# Side-chain changes in a nanobody against a cyanobacterial response regulator receiver

The site on this response regulator receiver from Cyanophyceae posed a problem of mixed chemistry. Its helices, loops and strand present leucines, alanines and a proline alongside glutamines and stretches of polar backbone. Covering apolar side chains is generally favorable, but polar groups buried along with them lose their water and need new partners. A binder has to balance the two.

Target sequence: MSDEKPIILSVDRNRRNSELLAQFLAKQGYQVLSAASQAEIKSVLENTNKIELVLLDISGFDRQILSLCQRLQEKAIPFVAIAAPHQAGMQQACLARGALGLLVKPLTAQNLLQLIRNLLQRA

Starting nanobody sequence: QLQLVESGGGLVQAGGSMRLSCAASGSFRIISEGWHRQAPGKQRELVAAIFLDNTYYDDSVKGRFTISRDNTKNTVYLQMNSLKVEDTAVYYCARFVLGDKYKRYWGQGTQVTVSS

In silico complex, binder last:
């Protein structure tokens, strides 16, 4: 018997935000993994086979995070970019590298839950 | 299968306007829609997109181009105003579909030529 909760990876330089989001989403039936650094991201991607969605908050990272976008696209792992309003170059770069779309801060946990339900549409 | 049918391209003088249309057939769940363009010898670039209720515009077209959607016709539009010679390109409609393993579908492309 398997218990297959959908796995979401939350990438956020602010670890507290990612952990709070994970707690909220866990109550909604999702398994949420958190990563705040390139090393943590690499580890999760290498050790987890069934990530259904990545929430990528780029606001705390420099342009080196774009290599993650490229890797996600290569692995056919869907992702949504979350950005601050004045990150136009980073916004375009993420979309060019296969992001499903872009969300501009501020966002609430409820806004993200509605997005996730919409994208993953679980019975 | 999802099929995208683009229309509306052609030749226009600089300063003019043109509207591109992209109709989708089938009952697929489409979550993201956009317009891209590719000028000769250049890489394809995103021009405008709709993701849920959010829109994105490249800086080069802000204030001149408007993306919109008519859900009753399953059609997305790109209204292009104040056209410049630099806007000359093949324009492609693109849509992401879920349930088909994270796949982006492309239209055939339509040529837009802006003459000075």
């Amino acid at each position: 018997m398997s218990d297959e909760k959908p796995i979401i990876l939350s990438v956020d330089r602010n670890r507290r935000n990612s952990e709070l989001l994970a707690q909220f989403l866990a109550k909604q039936g999702y398994q949420v993994l958190s990563a705040a650094s390139q090393a943590e991201i690499k580890s999760v991607l290498e050790n987890t086979n069934k990530i259904e969605l990545v929430l990528l908050d780029i606001s705390g990272f420099d342009r080196q995070i774009l290599s993650l976008c490229q890797r996600l696209q290569e692995k056919a792992i869907p992702f949504v970019a979350i950005a601050a309003p004045h990150q136009a170059g980073m916004q375009q770069a993420c979309l060019a590298r296969g992001a499903l779309g872009l969300l501009v801060k501020p966002l609430t946990a409820q806004n993200l839950l509605q997005l996730i339900r919409n994208l993953l549409q679980r019975a | 299968q999802l099929q995208l049918v683009e229309s509306g391209g052609g030749l226009v003088q600089a300063g003019g306007s043109m509207r591109l249309s992209c109709a989708a057939s089938g009952s697929f769940r489409i979550i993201s829609e956009g317009w891209h363009r590719q000028a000769p010898g250049k890489q394809r670039e995103l021009v405008a997109a709709i993701f849920l209720d959010n829109t994105y515009y490249d800086d080069s077209v802000k204030g001149r181009f408007t993306i919109s959607r008519d859900n009753t016709k399953n059609t997305v539009y790109l209204q292009m105003n104040s056209l410049k010679v630099e806007d000359t390109a093949v324009y492609y409609c693109a849509r992401f579909v879920l349930g088909d393993k994270y796949k982006r579908y492309w239209g055939q492309g339509t040529q837009v030529t802006v003459s000075s």

All structures and binding effects described here were predicted by computation, and none was measured. Residues are numbered sequentially along each chain, not by an antibody convention.

In the starting design, binder F51 in CDR2 lay against target V80, L100, G101, L103 and L115. Binder I31, F96 and Y102 also gathered around target L100, whose backbone formed a hydrogen bond with binder S32. Target L119 met binder I31 and L98, while target L95 met binder L46 and Y56. This design was the first incumbent, the best design so far, on which the next step was built.

## Step 1: I30T and I31V

The CDR1 changes I30T and I31V together ranked higher than the start. Binder position 30 had no lasting contact with the target as either residue. At position 31, the shorter valine kept target L119 but let go of L100. Elsewhere, binder F96 gained target A99 and binder R104 hydrogen-bonded to the backbone of target L95, while binder Y56 stopped packing against target Q92. A small resettling of the interface may explain the gain, though neither change was tested alone. Both were carried forward.

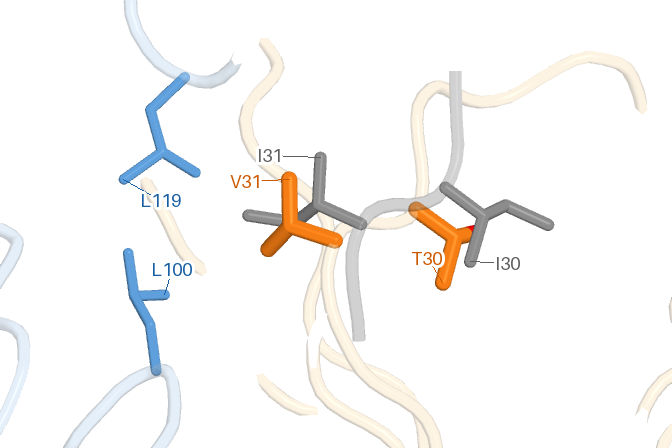
I31V and I30T with target L100 and L119, showing old side chains in gray, new ones in orange and target residues in blue. These views use one predicted model apiece and draw its polar contacts as dashes; the text follows the consensus of the predictions, so the two can differ.

## Step 2: S32M

With S32M in CDR1, the design was far less likely to bind, by the model, and the incumbent stayed. Serine had hydrogen-bonded to the backbone of target L100, whereas the methionine variant could not be placed reliably on the target. Methionine's side chain has no hydrogen-bond donor, so it may have left that backbone without a polar partner.

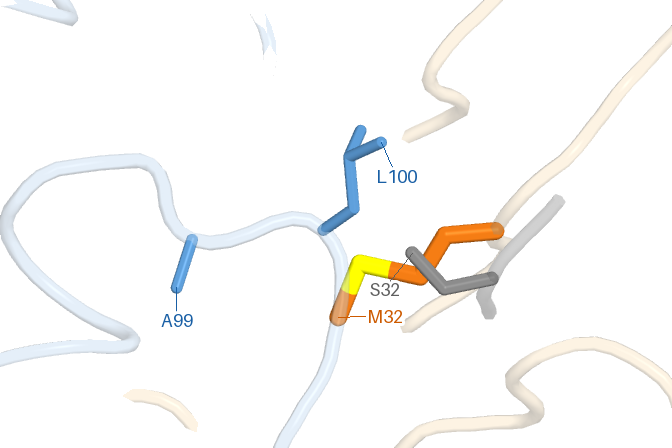
S32M beside target A99 and L100.

## Step 3: Y102W and R104Y

Pairing Y102W with R104Y in CDR3 ranked far lower than the incumbent. Binder Y102 had rested against target Q73, P78 and L100, and binder R104 had bonded to the backbone of target L95. No dependable arrangement emerged for the variant. The larger indole may have crowded the target loop, or the arginine may have been missed. Both changes were dropped.

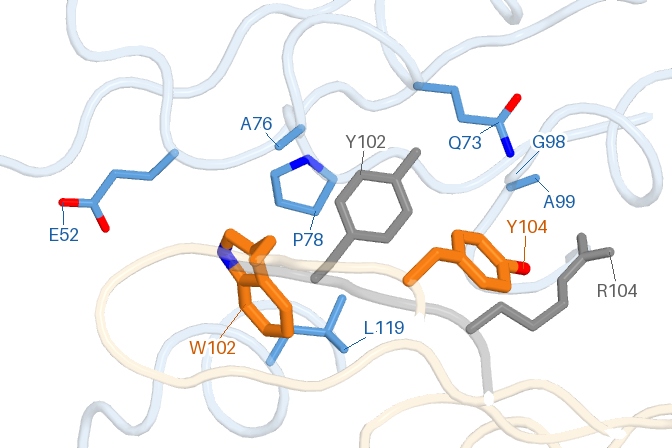
Y102W and R104Y with target Q73, A76, P78, G98 and A99 among the residues drawn.

## Step 4: Y102N

Y102N in CDR3 ranked higher and gave the new incumbent. In place of the tyrosine's contacts with target Q73, P78 and L100, asparagine sat against target A76 and P78 and hydrogen-bonded to the A76 backbone. Binder R104 moved its backbone hydrogen bond from target L95 to A99, and binder F96 lost target A99. A short amide able to pair with exposed main chain apparently suited this loop better than a broad ring.

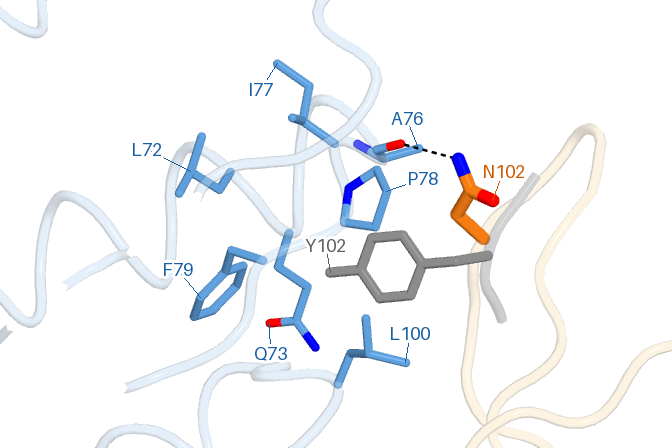
Y102N amid target L72, Q73, A76, I77, P78, F79 and L100.

## Step 5: Y56W and F96L

Y56W in CDR2 and F96L in CDR3 left the design less likely to bind, by the model, and were not kept. Binder Y56 had hydrogen-bonded to target Q92 and covered target L95 and L102; tryptophan traded all this for a hydrogen bond to target Q91. Binder L96 still reached target L100, as the phenylalanine had, but binder N102 lost target P78. Thinner apolar packing was a plausible cause, with each change's share unknown.

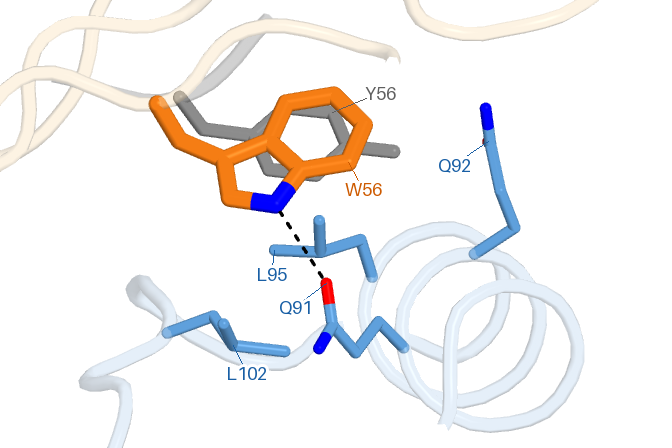
Y56W near target Q91, Q92, L95 and L102.

## Step 6: L98T

The CDR3 change L98T ranked far lower. Leucine had spanned target P78 and L119, while threonine only grazed L119. A new contact between binder Y56 and target Q91 did not compensate. Threonine is shorter and more polar, and it probably left this hydrophobic patch poorly covered. The incumbent kept L98.

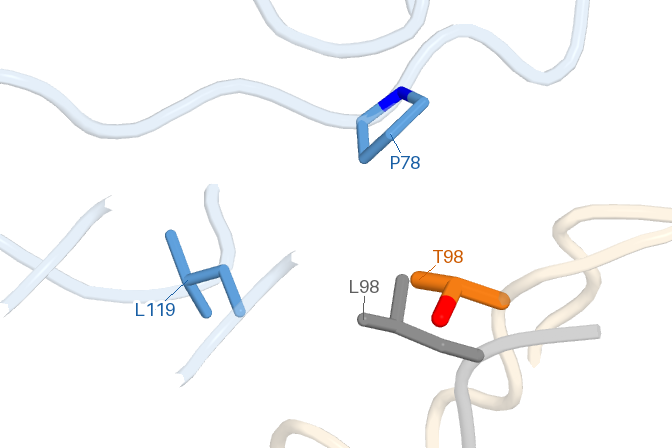
L98T with target P78 and L119.

## Step 7: F51D and K101A

By the model, a design carrying F51D in CDR2 and K101A in CDR3 was far less likely to bind. Binder F51 had nestled among target V80, L100, G101, L103, L115 and L119, whereas binder K101 had only brushed target A76. The variant had no convincing bound position and was set aside. Burying a carboxylate among leucines is costly, which made F51D the likelier cause, although it was not isolated.

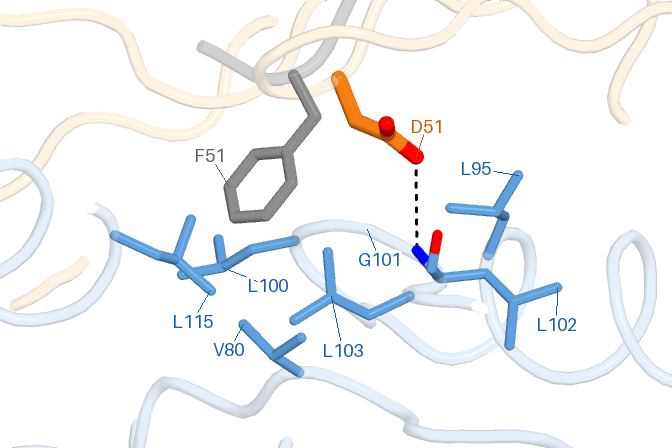
F51D among target V80, L95, L100, G101, L102, L103 and L115.

## Step 8: N54M

N54M in CDR2 ranked lower, leaving the incumbent in place. Asparagine had made only glancing contact with target L103, and methionine packed against it. Extra apolar contact would ordinarily be expected to help, so the contacts did not explain this result.

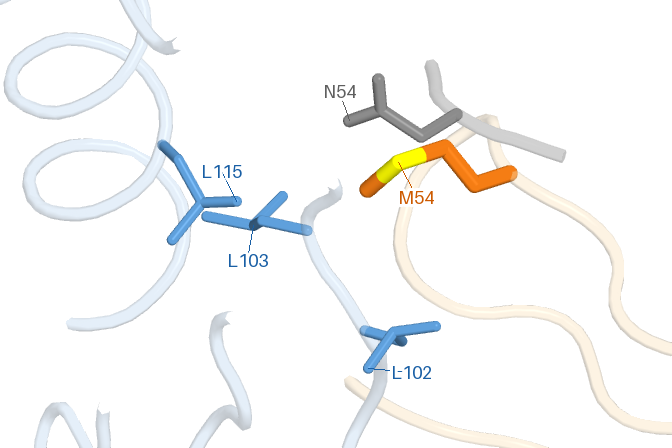
N54M beside target L102, L103 and L115.

## Step 9: N54D

N54D, at the same position, ranked below the incumbent and was discarded. Aspartate skimmed target L103 just as asparagine had. With shape and contacts nearly unchanged, the cost may have come from the added charge or from losing the amide's hydrogen-bond donor.

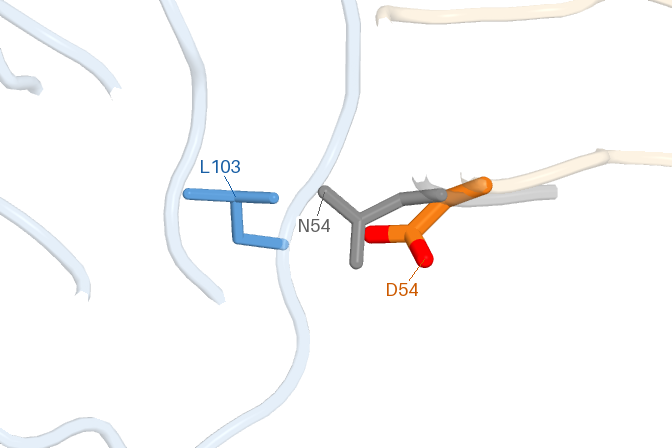
N54D next to target L103.

## Step 10: S32E and N54E

Introducing S32E in CDR1 and N54E in CDR2 made binding far less likely, by the model. Binder S32 had bonded to the backbone of target L100, and binder N54 had lain at the edge of target L103. The glutamate variant found no trustworthy placement. Carboxylates cannot donate hydrogen bonds to backbone carbonyls and are costly to strip of water, so either change could have contributed. Neither was retained.

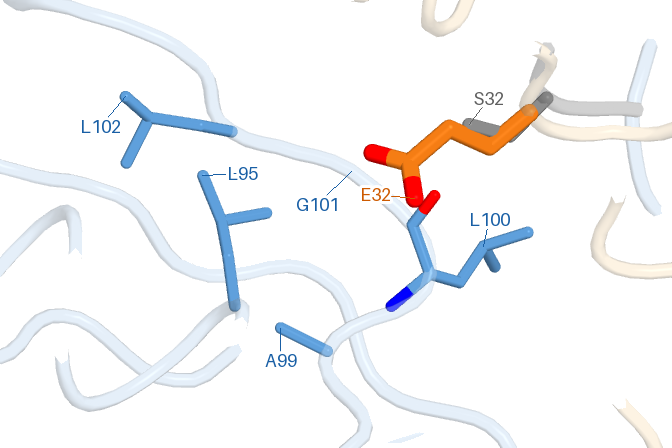
S32E with target L95, A99, L100, G101 and L102, the variant superimposed on the earlier design's pose.

## Step 11: D58N and N102D

D58N in CDR2 combined with N102D in CDR3 ranked far lower, and the incumbent stood. Binder D58 had hydrogen-bonded to target Q92, and binder N102 to the backbone of target A76. The variant's complex was too uncertain to read. If the N102 amide had been donating to a carbonyl, aspartate could not have replaced it, though an effect of D58N remained possible.

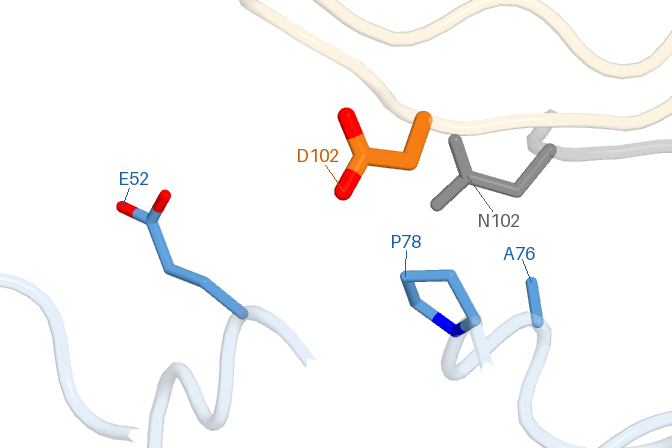
N102D with target E52, A76 and P78.

## Step 12: Y56H

The CDR2 change Y56H ranked about level with the incumbent. Histidine kept contact with target L102 but gave up the tyrosine's hydrogen bond to target Q92 and its packing against target L95. Those interactions therefore seemed to matter little here, which also suggested that their loss alone did not explain step 5. Y56 was retained.

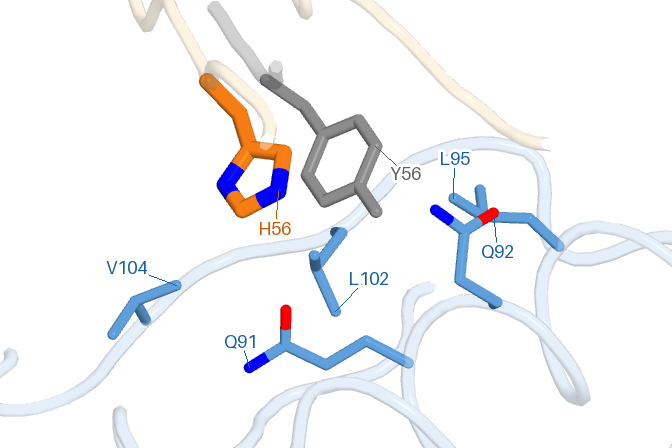
Y56H near target Q91, Q92, L95, L102 and V104.

## Step 13: S32R and F51P

With S32R in CDR1 and F51P in CDR2, the design was more likely to bind, by the model, and became the incumbent. The nanobody shifted on the target. Where serine had bonded to the backbone of target L100, arginine bonded to the backbone of target L95 and A99 and lay along G98 and L100. Proline exchanged the phenylalanine's broad hydrophobic footprint for contact with target L95 and L100.

Binder L52 left target L115 and formed a backbone-to-backbone hydrogen bond with target L100. Framework residue L46 of the binder moved from target Q92 and L95 to A96, and binder R29 gained target L120.

Arginine offers an apolar stem tipped with hydrogen-bond donors, a plausible match for carbonyls set among leucines. Removing the ring may have allowed the shift that accommodated it, but the gain could be assigned only to the pair.

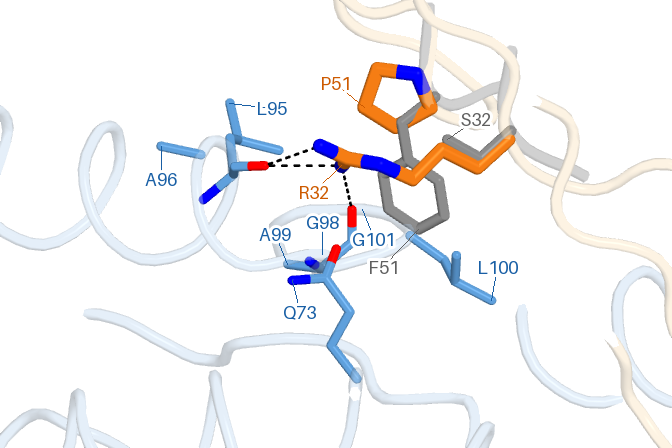
F51P and S32R with target Q73, L95, A96 and G98 through G101, the old binder superimposed on the new pose.

## Step 14: P51G

P51G in CDR2 ranked higher and was carried forward. Proline had pressed against target L95 and L100, whereas glycine scarcely reached L100. The new contacts came from its neighbors: binder L52 regained target L115, and binder N54 settled against target G101 and L102. Glycine's small size and backbone freedom probably let the loop fit more closely.

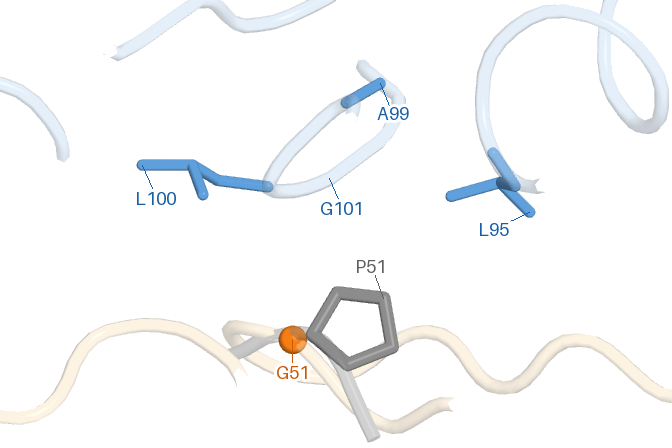
P51G beside target L95, A99, L100 and G101.

## Step 15: L52V

After L52V in CDR2, the design was about as likely to bind as the incumbent, by the model. Valine preserved the main-chain hydrogen bond with target L100 and the packing against target L115 and L119, losing only the packing against L100. A smaller aliphatic side chain appeared sufficient, but it offered no advantage, and L52 stayed.

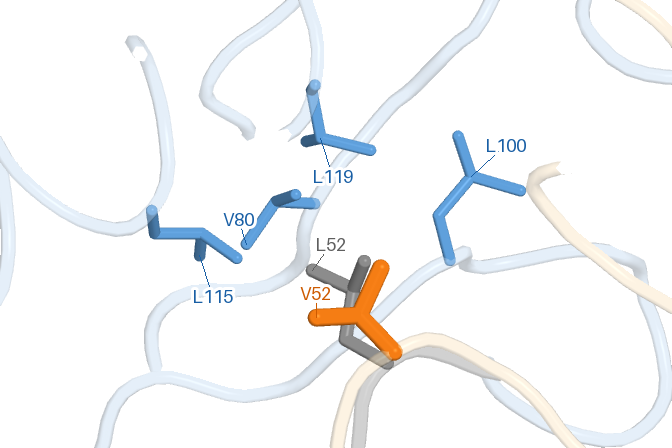
L52V with target V80, L100, L115 and L119.

## Step 16: R32V and R104N

R32V in CDR1 together with R104N in CDR3 ranked far below the incumbent. Binder R32 had bonded to the backbone of target L95 and A99, and binder R104 by now bonded to target Q73. Without these arginines, the prediction did not settle on a credible complex. Valine's side chain cannot form hydrogen bonds and asparagine has much less reach, so either loss may have mattered. Both arginines were kept.

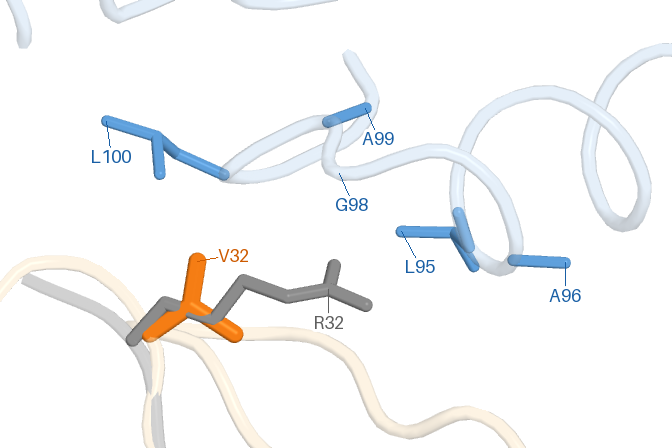
R32V with target L95, A96, G98, A99 and L100, the variant overlaid on the earlier design's pose.

## Step 17: R32P and L52D

Binding was far less likely, by the model, with R32P in CDR1 and L52D in CDR2. The nanobody adopted a different pose, in which proline met target V44 instead of the arginine's partners, target L95 and G98 through L100. Binder L52 had covered target L100, L115 and L119, but aspartate held no persistent contact. Removing hydrogen-bond donors while placing a charge opposite leucines probably disfavored the original site. The incumbent was unchanged.

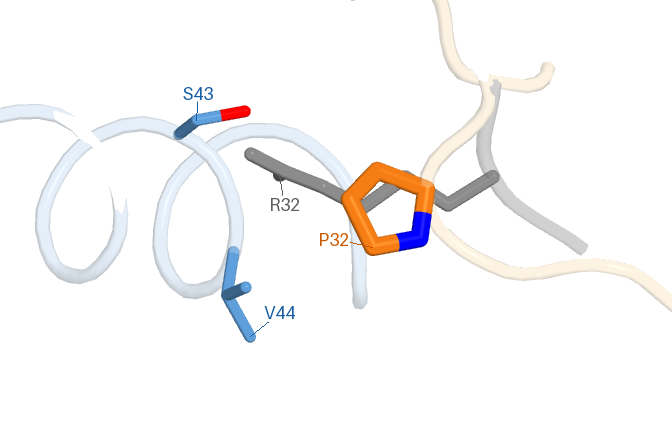
R32P with target S43 and V44, the old binder overlaid on the new pose.

## The final design

The best design overall came from step 14 and carried I30T, I31V, S32R, F51G and Y102N relative to the start. It ranked far higher than the starting nanobody, and its interface was predicted with confidence.

Final nanobody sequence: QLQLVESGGGLVQAGGSMRLSCAASGSFRTVREGWHRQAPGKQRELVAAIGLDNTYYDDSVKGRFTISRDNTKNTVYLQMNSLKVEDTAVYYCARFVLGDKNKRYWGQGTQVTVSS

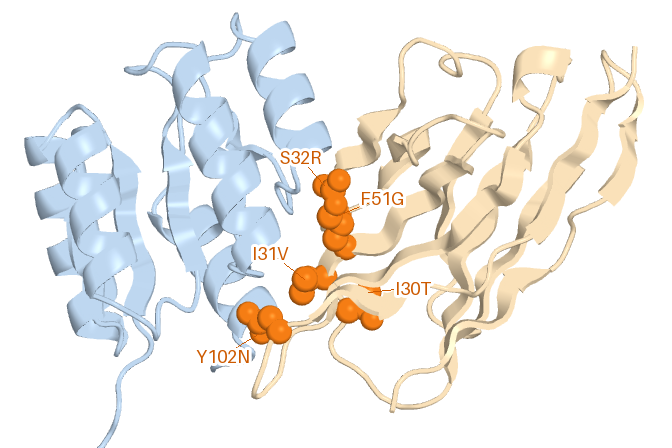
The whole final complex, with the target in pale blue, the binder in pale orange and side chains that differ from the start as orange spheres.

## What the predictions favored for this target

The predictions favored apolar cover over target P78, L100, L115 and L119, supplied by binder V31, L52, F96 and L98. Position 52 accepted leucine or valine, whereas replacing L98 with threonine carried a large predicted cost. At binder position 56, tyrosine and histidine were comparable when tested.

They also favored hydrogen bonds to the target's backbone. Binder R32 reached target L95 and A99, binder N102 reached target A76, binder N54 reached target L102, and the main chain of binder L52 paired with target L100. Binder R104 added a bond to target Q73. The preferred pattern was a long donor at position 32, short amides at 54 and 102, and glycine at 51 to let neighboring residues approach. Arginine at 32 was seen only with proline or glycine at 51, so the two positions are best considered together.

The predictions disfavored methionine at binder position 32 and methionine or aspartate at 54. Every design that introduced an acidic residue, at binder position 32, 51, 52, 54 or 102, ranked lower, although only N54D was tested alone. By the model, a binder for this site should cover the leucines, offer donors to the exposed backbone and avoid adding negative charge against either.